# Minibinder mutations against an HTH arsR-type domain-containing protein

Target, HTH arsR-type domain-containing protein: MDYKKISDIFHTLSNVNRLRLLVYISKEDRTMSDLCEYMAISRPAIINHLNVLISENLIEEVLTKSSRMYKQYKITELGERITSDIKMIEKELEKKKEEESNDLFLIVKPALDRDVGKGIARINKLGRSFLKVKIGDEIELKIEGRSIYLPVARAYDTDSDKWIVRIEKKYRDMLGIRCGEKVIVRKRKI

Starting binder: GMRSAEDIYDLNQFLRVVRRIKEDILTNRTDDPEERRELIDAYRFAVLVVYRYAMRRLDDPEGKRRARRRRRRDMRLYRRAKRRVDRRA

Computed backbone of the complex, before any changes:
């Protein structure tokens, strides 16, 4: 294994802007105008990063067949392989993050009339065990950019195997959510 | 349709819940016998729900055999954990 050459490639890709440029170019051939529009850095900085990527044979310059020559930047075979590996790493990181998630996804159902005014969220034993909450602990109910906090209560026996949360209309309105829609539920962070 | 998408989502969440509860049992994180008994009972219930869900959805014999093996393994853990908590009483 040529450790120095591999080390040089990893050093090149440790820069966030060079990584972004490589991935962007891997999707299709790009002009300097494309790169300037995409990147939030100066044209001279982009040129410097491109030169580093070219020096490692991750991209190459190609000339188009117009009367006024202009450059496009194209992924190389090596660059293509490396970006494929980067995408696989990204998928593995996302999968691990999902597997470690403490989020519970519940379908919103109406509170029964006797519960109106109590300000509680009814969640079954499986949900409470997963969230590591006891009766009376506050939980976060979240959708989009909205959150509310309610104490958790025991679910009715008929709901013992359902992924639902029962909350009254007042709180459904605060979340902008209808019955039958899904909400993210989390243990409240202190 | 809709039922298919909801069914997949529900099963994945059940599996995740079963895994988390199993980890809690294996780490022996609570000494309160009542809390531990409740956790063990929740585990048994979750295992059975996952099994019923899988048998309803799976249409291939090999998949069904895997589901039966998982249930037997998980129920063995449940029985061992239950005997331990009952002995401490």
């Amino acid at each position: 294994m040529d450790y120095k050459k591999i080390s040089d490639i990893f050093h090149t890709l440790s820069n966030v802007n060079r990584l972004r440029l490589l991935v962007y170019i891997s999707k299709e051939d790009r002009t300097m105008s494309d790169l300037c529009e995409y990147m939030a850095i100066s044209r001279p900085a982009i040129i410097n990063h491109l030169n580093v990527l070219i020096s490692e044979n991750l991209i190459e310059e190609v000339l188009t067949k117009s009367s006024r020559m202009y450059k496009q930047y194209k992924i190389t075979e090596l660059g293509e392989r490396i970006t494929s590996d980067i995408k696989m790493i990204e998928k593995e990181l996302e999968k691990k993050k999902e597997e470690e998630s403490n989020d519970l996804f519940l379908i919103v159902k109406p509170a029964l009339d006797r519960d109106v005014g109590k300000g509680i969220a009814r969640i079954n034993k499986l949900g409470r065990s997963f969230l590591k909450v006891k009766i009376g602990d506050e939980i976060e109910l979240k959708i989009e950019g909205r959150s509310i906090y309610l104490p958790v209560a025991r679910a009715y026996d008929t709901d013992s195997d359902k992924w639902i949360v029962r909350i009254e209309k007042k709180y459904r309105d605060m979340l902008g959510i209808r019955c039958g829609e899904k909400v993210i539920v989390r243990k409240r962070k202190i | 349709g809709m039922r298919s998408a909801e069914d997949i989502y529900d099963l994945n969440q059940f599996l995740r819940v079963v895994r988390r509860i199993k980890e809690d049992i294996l780490t022996n994180r609570t000494d309160d016998p009542e809390e531990r008994r409740e956790l063990i009972d929740a585990y048994r219930f979750a295992v059975l729900v996952v099994y019923r869900y899988a048998m309803r959805r799976l249409d291939d014999p090999e998949g069904k055999r895997r589901a039966r093996r998982r249930r037997r393994r998980d129920m063995r853990l449940y029985r061992r954990a239950k005997r331990r908590v009952d002995r401490r009483a």

All structures and binding effects described here come from computation rather than measurement.

## The surface around target F130 and L126

The binder mutant R20F+D41A is predicted to diminish binding relative to the starting design, which serves as the baseline. R20, on binder helix 1, hydrogen-bonds to target N102 and the S101 backbone while resting against F130. D41, on helix 2, only grazes target K125. The mutant cannot be placed reliably on the target. Phenylalanine cannot supply arginine's hydrogen bonds, a plausible cause, though the mutations are not tested separately.

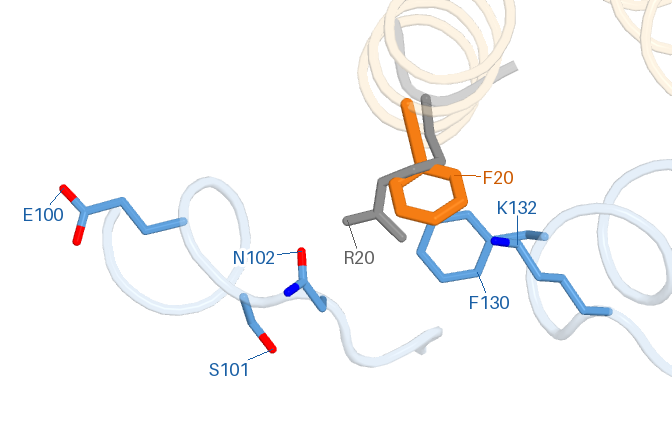
R20F near target S101, N102 and F130, with the old side chain gray, the new one orange and target residues blue. In every panel, a dashed line is a polar contact in that particular model; a bond that most other predictions lack is treated as absent in the text.

With F45S, predicted binding is reduced. The F45 ring on binder helix 2 lies against target L126, S160 and D161, and the mutant has no dependable modelled position. A small, polar serine probably leaves the greasy L126 side chain poorly covered.

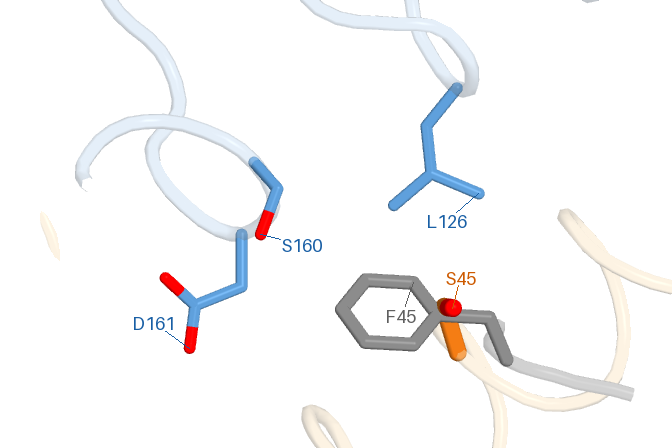
F45S with target L126, S160 and D161.

For R16I+E38D, the predicted effect is negative. On binder helix 1, R16 hydrogen-bonds to the target D103 backbone and leans on F130, whereas isoleucine meets only E99. Binder position 38 stays at the fringe, near target K125. Packing also shifts, as target L126 trades binder F45 for V17, I21 and A42. The lost arginine contacts seem the likelier cause.

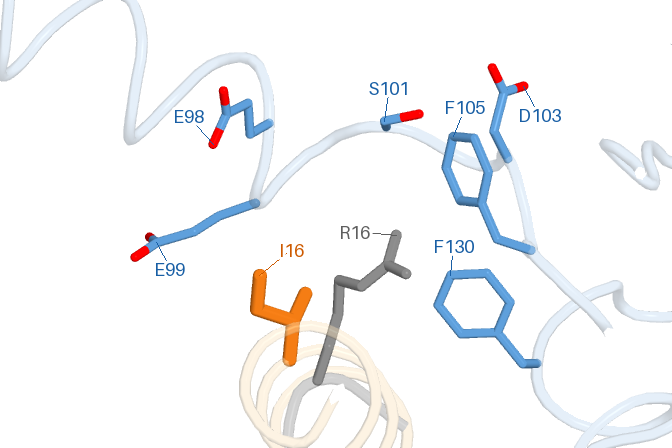
R16I with target E99, D103 and F130.

D41N+A46Q is predicted to diminish binding sharply. In the baseline, these helix 2 residues make only glancing contact, D41 with target K125 and A46 with L126. No trustworthy complex emerges for the mutant. Glutamine may be too large for the space beside L126, but removing the negative charge near K125 could also contribute.

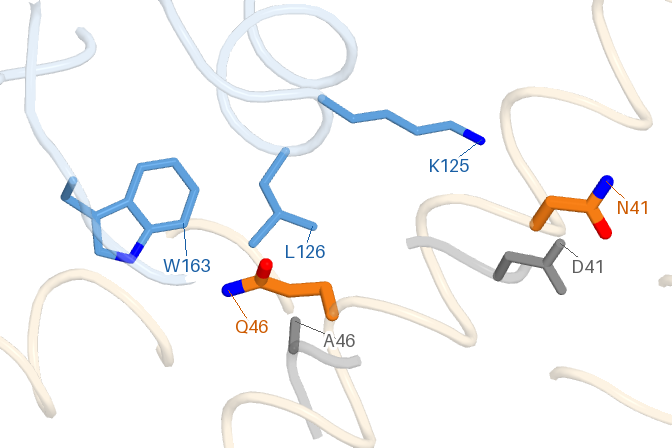
D41N+A46Q with target K125 and L126.

Predicted binding is essentially unchanged by F45L+L48E, and the baseline stays. Leucine at binder position 45 keeps the contact with target L126 but gives up S160 and D161, while binder V49 picks up D161. Neither residue at position 48 engages the target consistently. Taken with F45S, this suggests that position 45 needs hydrophobic bulk but not necessarily a ring.

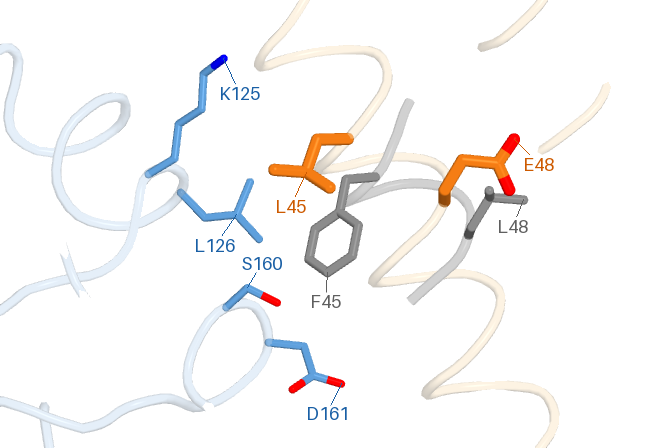
F45L+L48E with target L126, S160 and D161.

## Target W163, D161 and the F105 strand

Q13A leaves predicted binding greatly reduced. Q13, on binder helix 1, nestles against target L104 and W163 and hydrogen-bonds to the backbone of F105, in a strand. With alanine, the binder's placement becomes uncertain. A methyl group offers neither the reach nor the amide of glutamine, so the mutation probably removes an anchor.

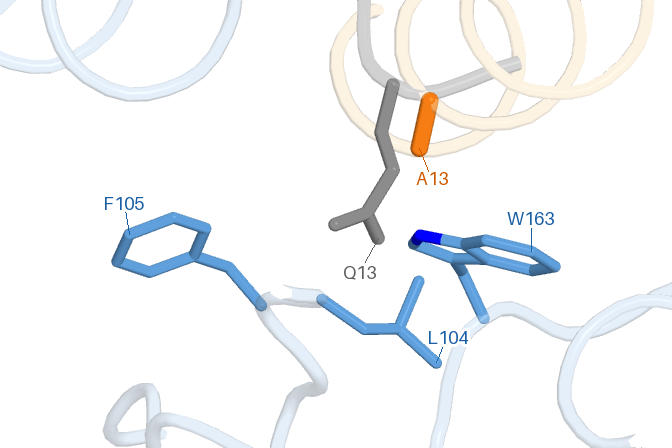
Q13A with target L104, F105 and W163.

Y53K is predicted to boost binding and becomes the new baseline. The tyrosine on binder helix 2 has no lasting contact with the target, and the lysine only brushes target D161. Around it, however, binder R52 forms a salt bridge with D161, and F14 and V49 move against that residue as F45 leaves it. Extra positive charge beside the aspartate may help this end of the helix settle.

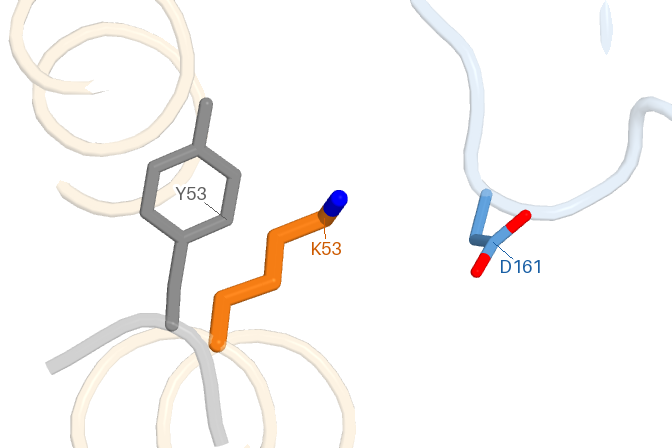
Y53K with target D161.

The predicted effect of A46L+V49Y is strongly negative. In the baseline, binder A46 sits against target L126 and V49 against D161, while the mutant finds no well-defined docking position. Both mutations add bulk where the surfaces already meet, so crowding is a reasonable inference, though either could be responsible.

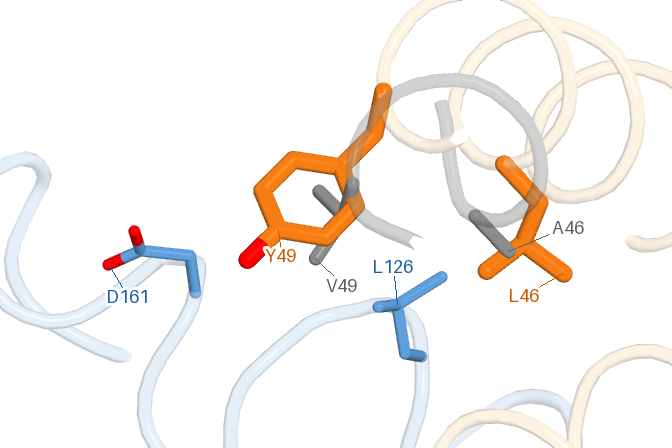
A46L+V49Y with target L126 and D161.

## Polar contacts from target F105 to K134

With R29K+L39I, predicted binding is reduced. R29, in a binder loop, lies near the similarly charged target K132, and L39 on helix 2 skims target S129. Neither replacement keeps a regular contact. Binder D10 gains a hydrogen bond to target W163 and F45 regains D161, but E35 loses its salt bridge to target K134. That loss may outweigh the gains, although the contacts do not show why such conservative mutations cause it.

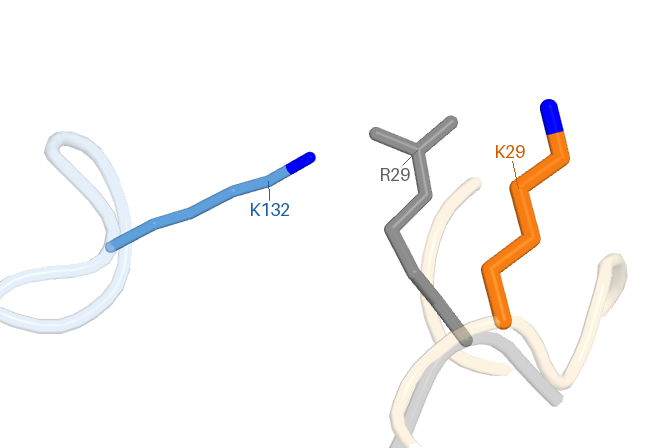
R29K with target K132.

Q13D is predicted to diminish binding severely. Binder Q13 fits against target L104, F105 and W163 and hydrogen-bonds to the F105 backbone, but the aspartate mutant yields no credible complex. Aspartate is shorter, cannot donate a side-chain hydrogen bond and brings a charge among nonpolar groups. Together with Q13A, this suggests that the site depends on glutamine's length and neutral amide.

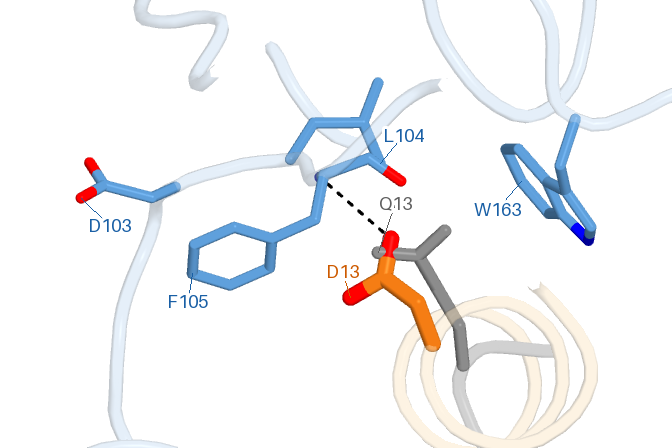
Q13D with target L104, F105 and W163.

D24N+E35D has a negative predicted effect. On binder helix 1, the salt bridge from D24 to target K132 gives way to a hydrogen bond from the neutral asparagine. On helix 2, the shorter D35 still pairs with target K134. The bridge between binder R52 and target D161 also disappears, so weaker charge pairing is the likely explanation.

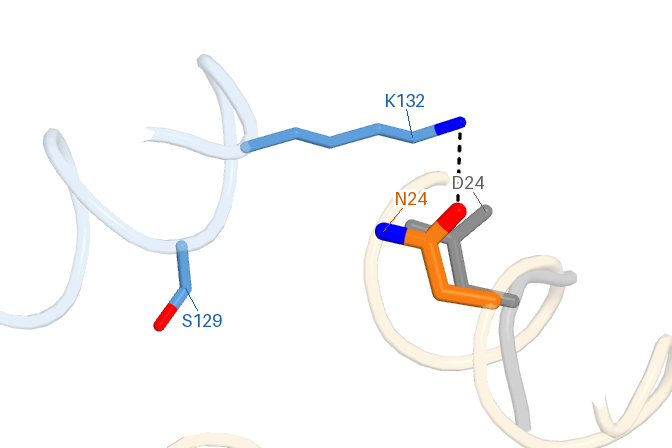
D24N with target S129 and K132.

Predicted binding is reduced in R20N+E35N. Binder N20 stays against target F130 and hydrogen-bonds to K132, but drops the bonds that arginine makes to N102 and the E100 backbone. Uncharged N35 keeps just a faint contact with target K134 in place of a salt bridge. Binder R52 again releases target D161, which F45 now touches. Either mutation could account for the result, since each gives up polar contacts.

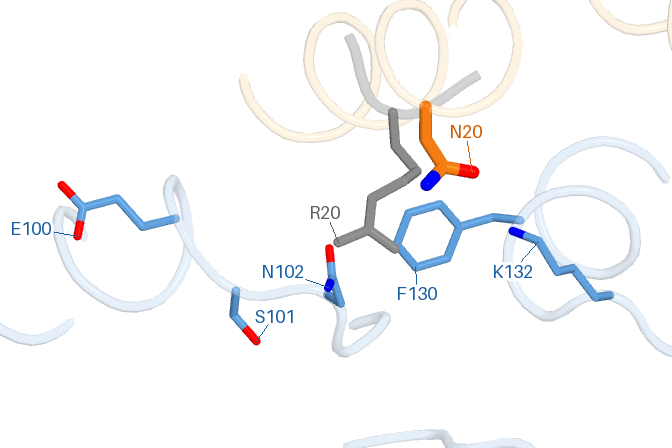
R20N with target E100, N102, F130 and K132.

## Helix 1 between target E98 and W163

R16T+A46F is predicted to diminish binding greatly. In the baseline, binder R16 lies along target E99 and F130 and hydrogen-bonds to the backbones of S101 and D103, while A46 abuts target L126. The mutant's position is unresolved. Threonine is probably too short to reach those backbones, and phenylalanine may crowd L126. Each enlargement of A46 has accompanied a large predicted loss, though always alongside another mutation.

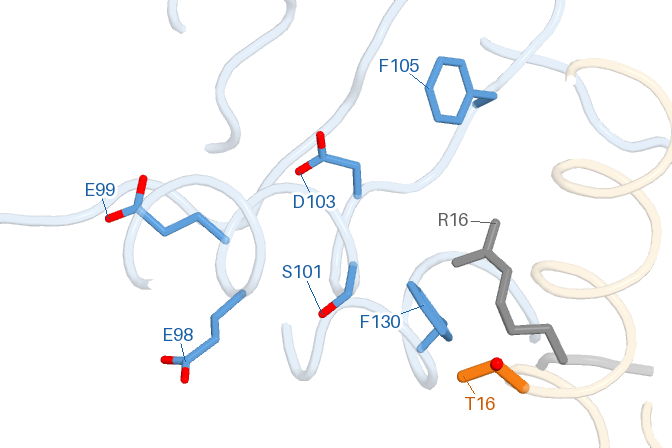
R16T with target E99, S101, D103 and F130.

With F14T+E38D, predicted binding is greatly improved, and both mutations enter the baseline. Binder F14 touches target L126, D161 and W163. Threonine contacts only W163, but adds a hydrogen bond to it. Binder Y9 now also reaches target I107 and W163 and hydrogen-bonds to the F105 backbone. Position 38 remains marginal beside target K125. The smaller residue at position 14 may let helix 1 seat more closely, although a contribution from E38D cannot be excluded.

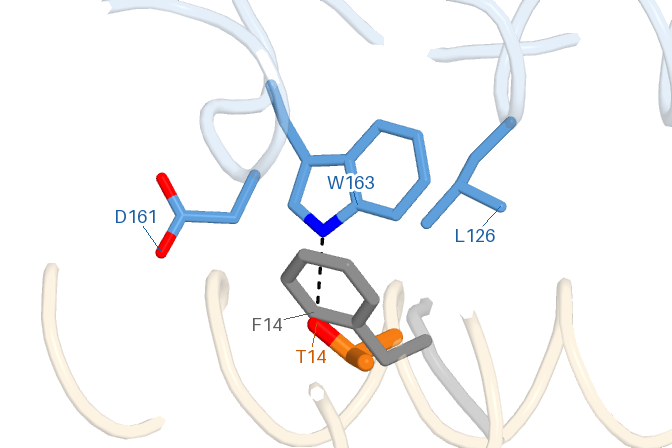
F14T with target L126, D161 and W163.

For N12R+R16I, the predicted effect is negative. Binder N12 has no persistent target contact, whereas R12 lies against target K95 and forms a salt bridge with E98. Isoleucine at position 16 retains only target E99, losing F105, F130 and the hydrogen bonds to the E98, S101 and D103 backbones. Binder Q13 also loses its packing with F105, and R20 approaches the positive target K132. The new bridge apparently cannot replace what R16 provides.

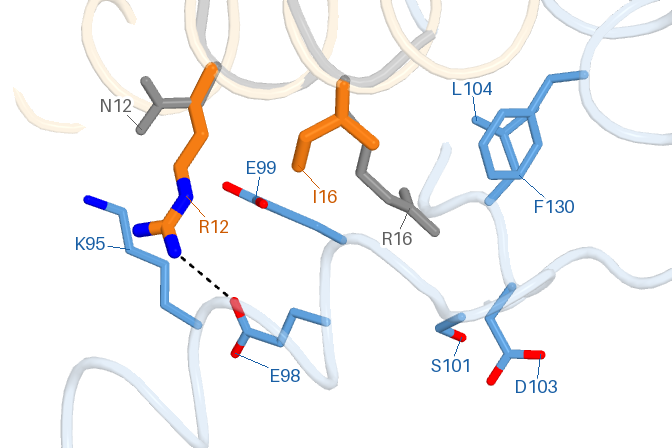
N12R+R16I with target K95, E98, E99, S101, D103 and F130.

R16M is predicted to diminish binding. Methionine keeps the binder's contact with target F130 but loses E99, F105 and all of arginine's hydrogen bonds to the target backbone. Further along helix 1, Y9 lets go of target I107 and W163, and the D10 backbone no longer bonds to W163. Because this mutation stands alone, it suggests that a long, flexible chain is insufficient without arginine's charged, hydrogen-bonding tip.

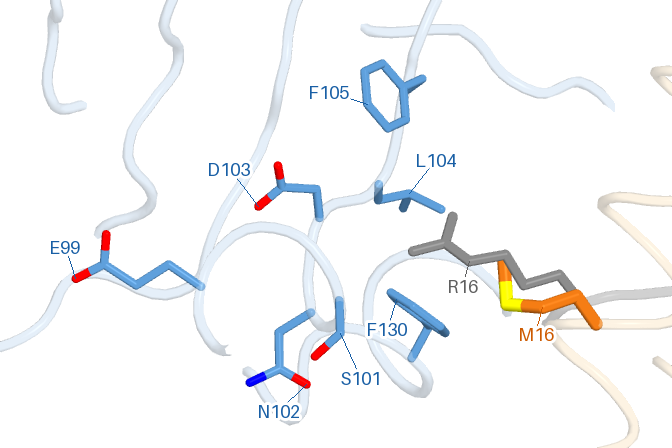
R16M with target S101, D103, F105 and F130.

## The resulting interface

The best design overall carries F14T+E38D+Y53K. Its predicted binding is greatly improved over the starting design, and its interface is modelled with confidence.

Final binder: GMRSAEDIYDLNQTLRVVRRIKEDILTNRTDDPEERRDLIDAYRFAVLVVYRKAMRRLDDPEGKRRARRRRRRDMRLYRRAKRRVDRRA

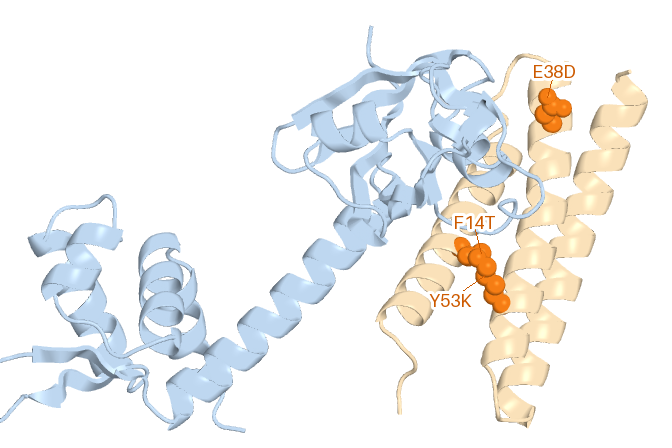
The whole final complex, with the target pale blue, the binder pale orange and side chains that differ from the start as orange spheres.

The predictions favor a binder whose helix 1 combines packing with hydrogen bonds to the target backbone. Glutamine at position 13 fits the F105 strand and W163. Arginine at 16, and probably at 20, suits the stretch from target E98 to D103 while covering F130. A small polar threonine at 14 appears to suit W163, flanked by binder Y9 against the strand and V17 against target L126, F130 and W163.

On helix 2, the predictions favor a sizeable hydrophobic residue, phenylalanine or leucine, at position 45 against target L126, and apparently compact residues at 46 and 49. At the edges they favor complementary charges: acids at binder 24 and 35 for target K132 and K134, and lysine at 53, which hydrogen-bonds to the target D161 backbone in the final model.

The changes to avoid, on these predictions, are shortening Q13, replacing R16 and putting a small polar residue at position 45. Replacing R20, enlarging A46 or V49 and neutralizing D24, E35 or D41 also look unfavorable, though that evidence comes only from paired mutations.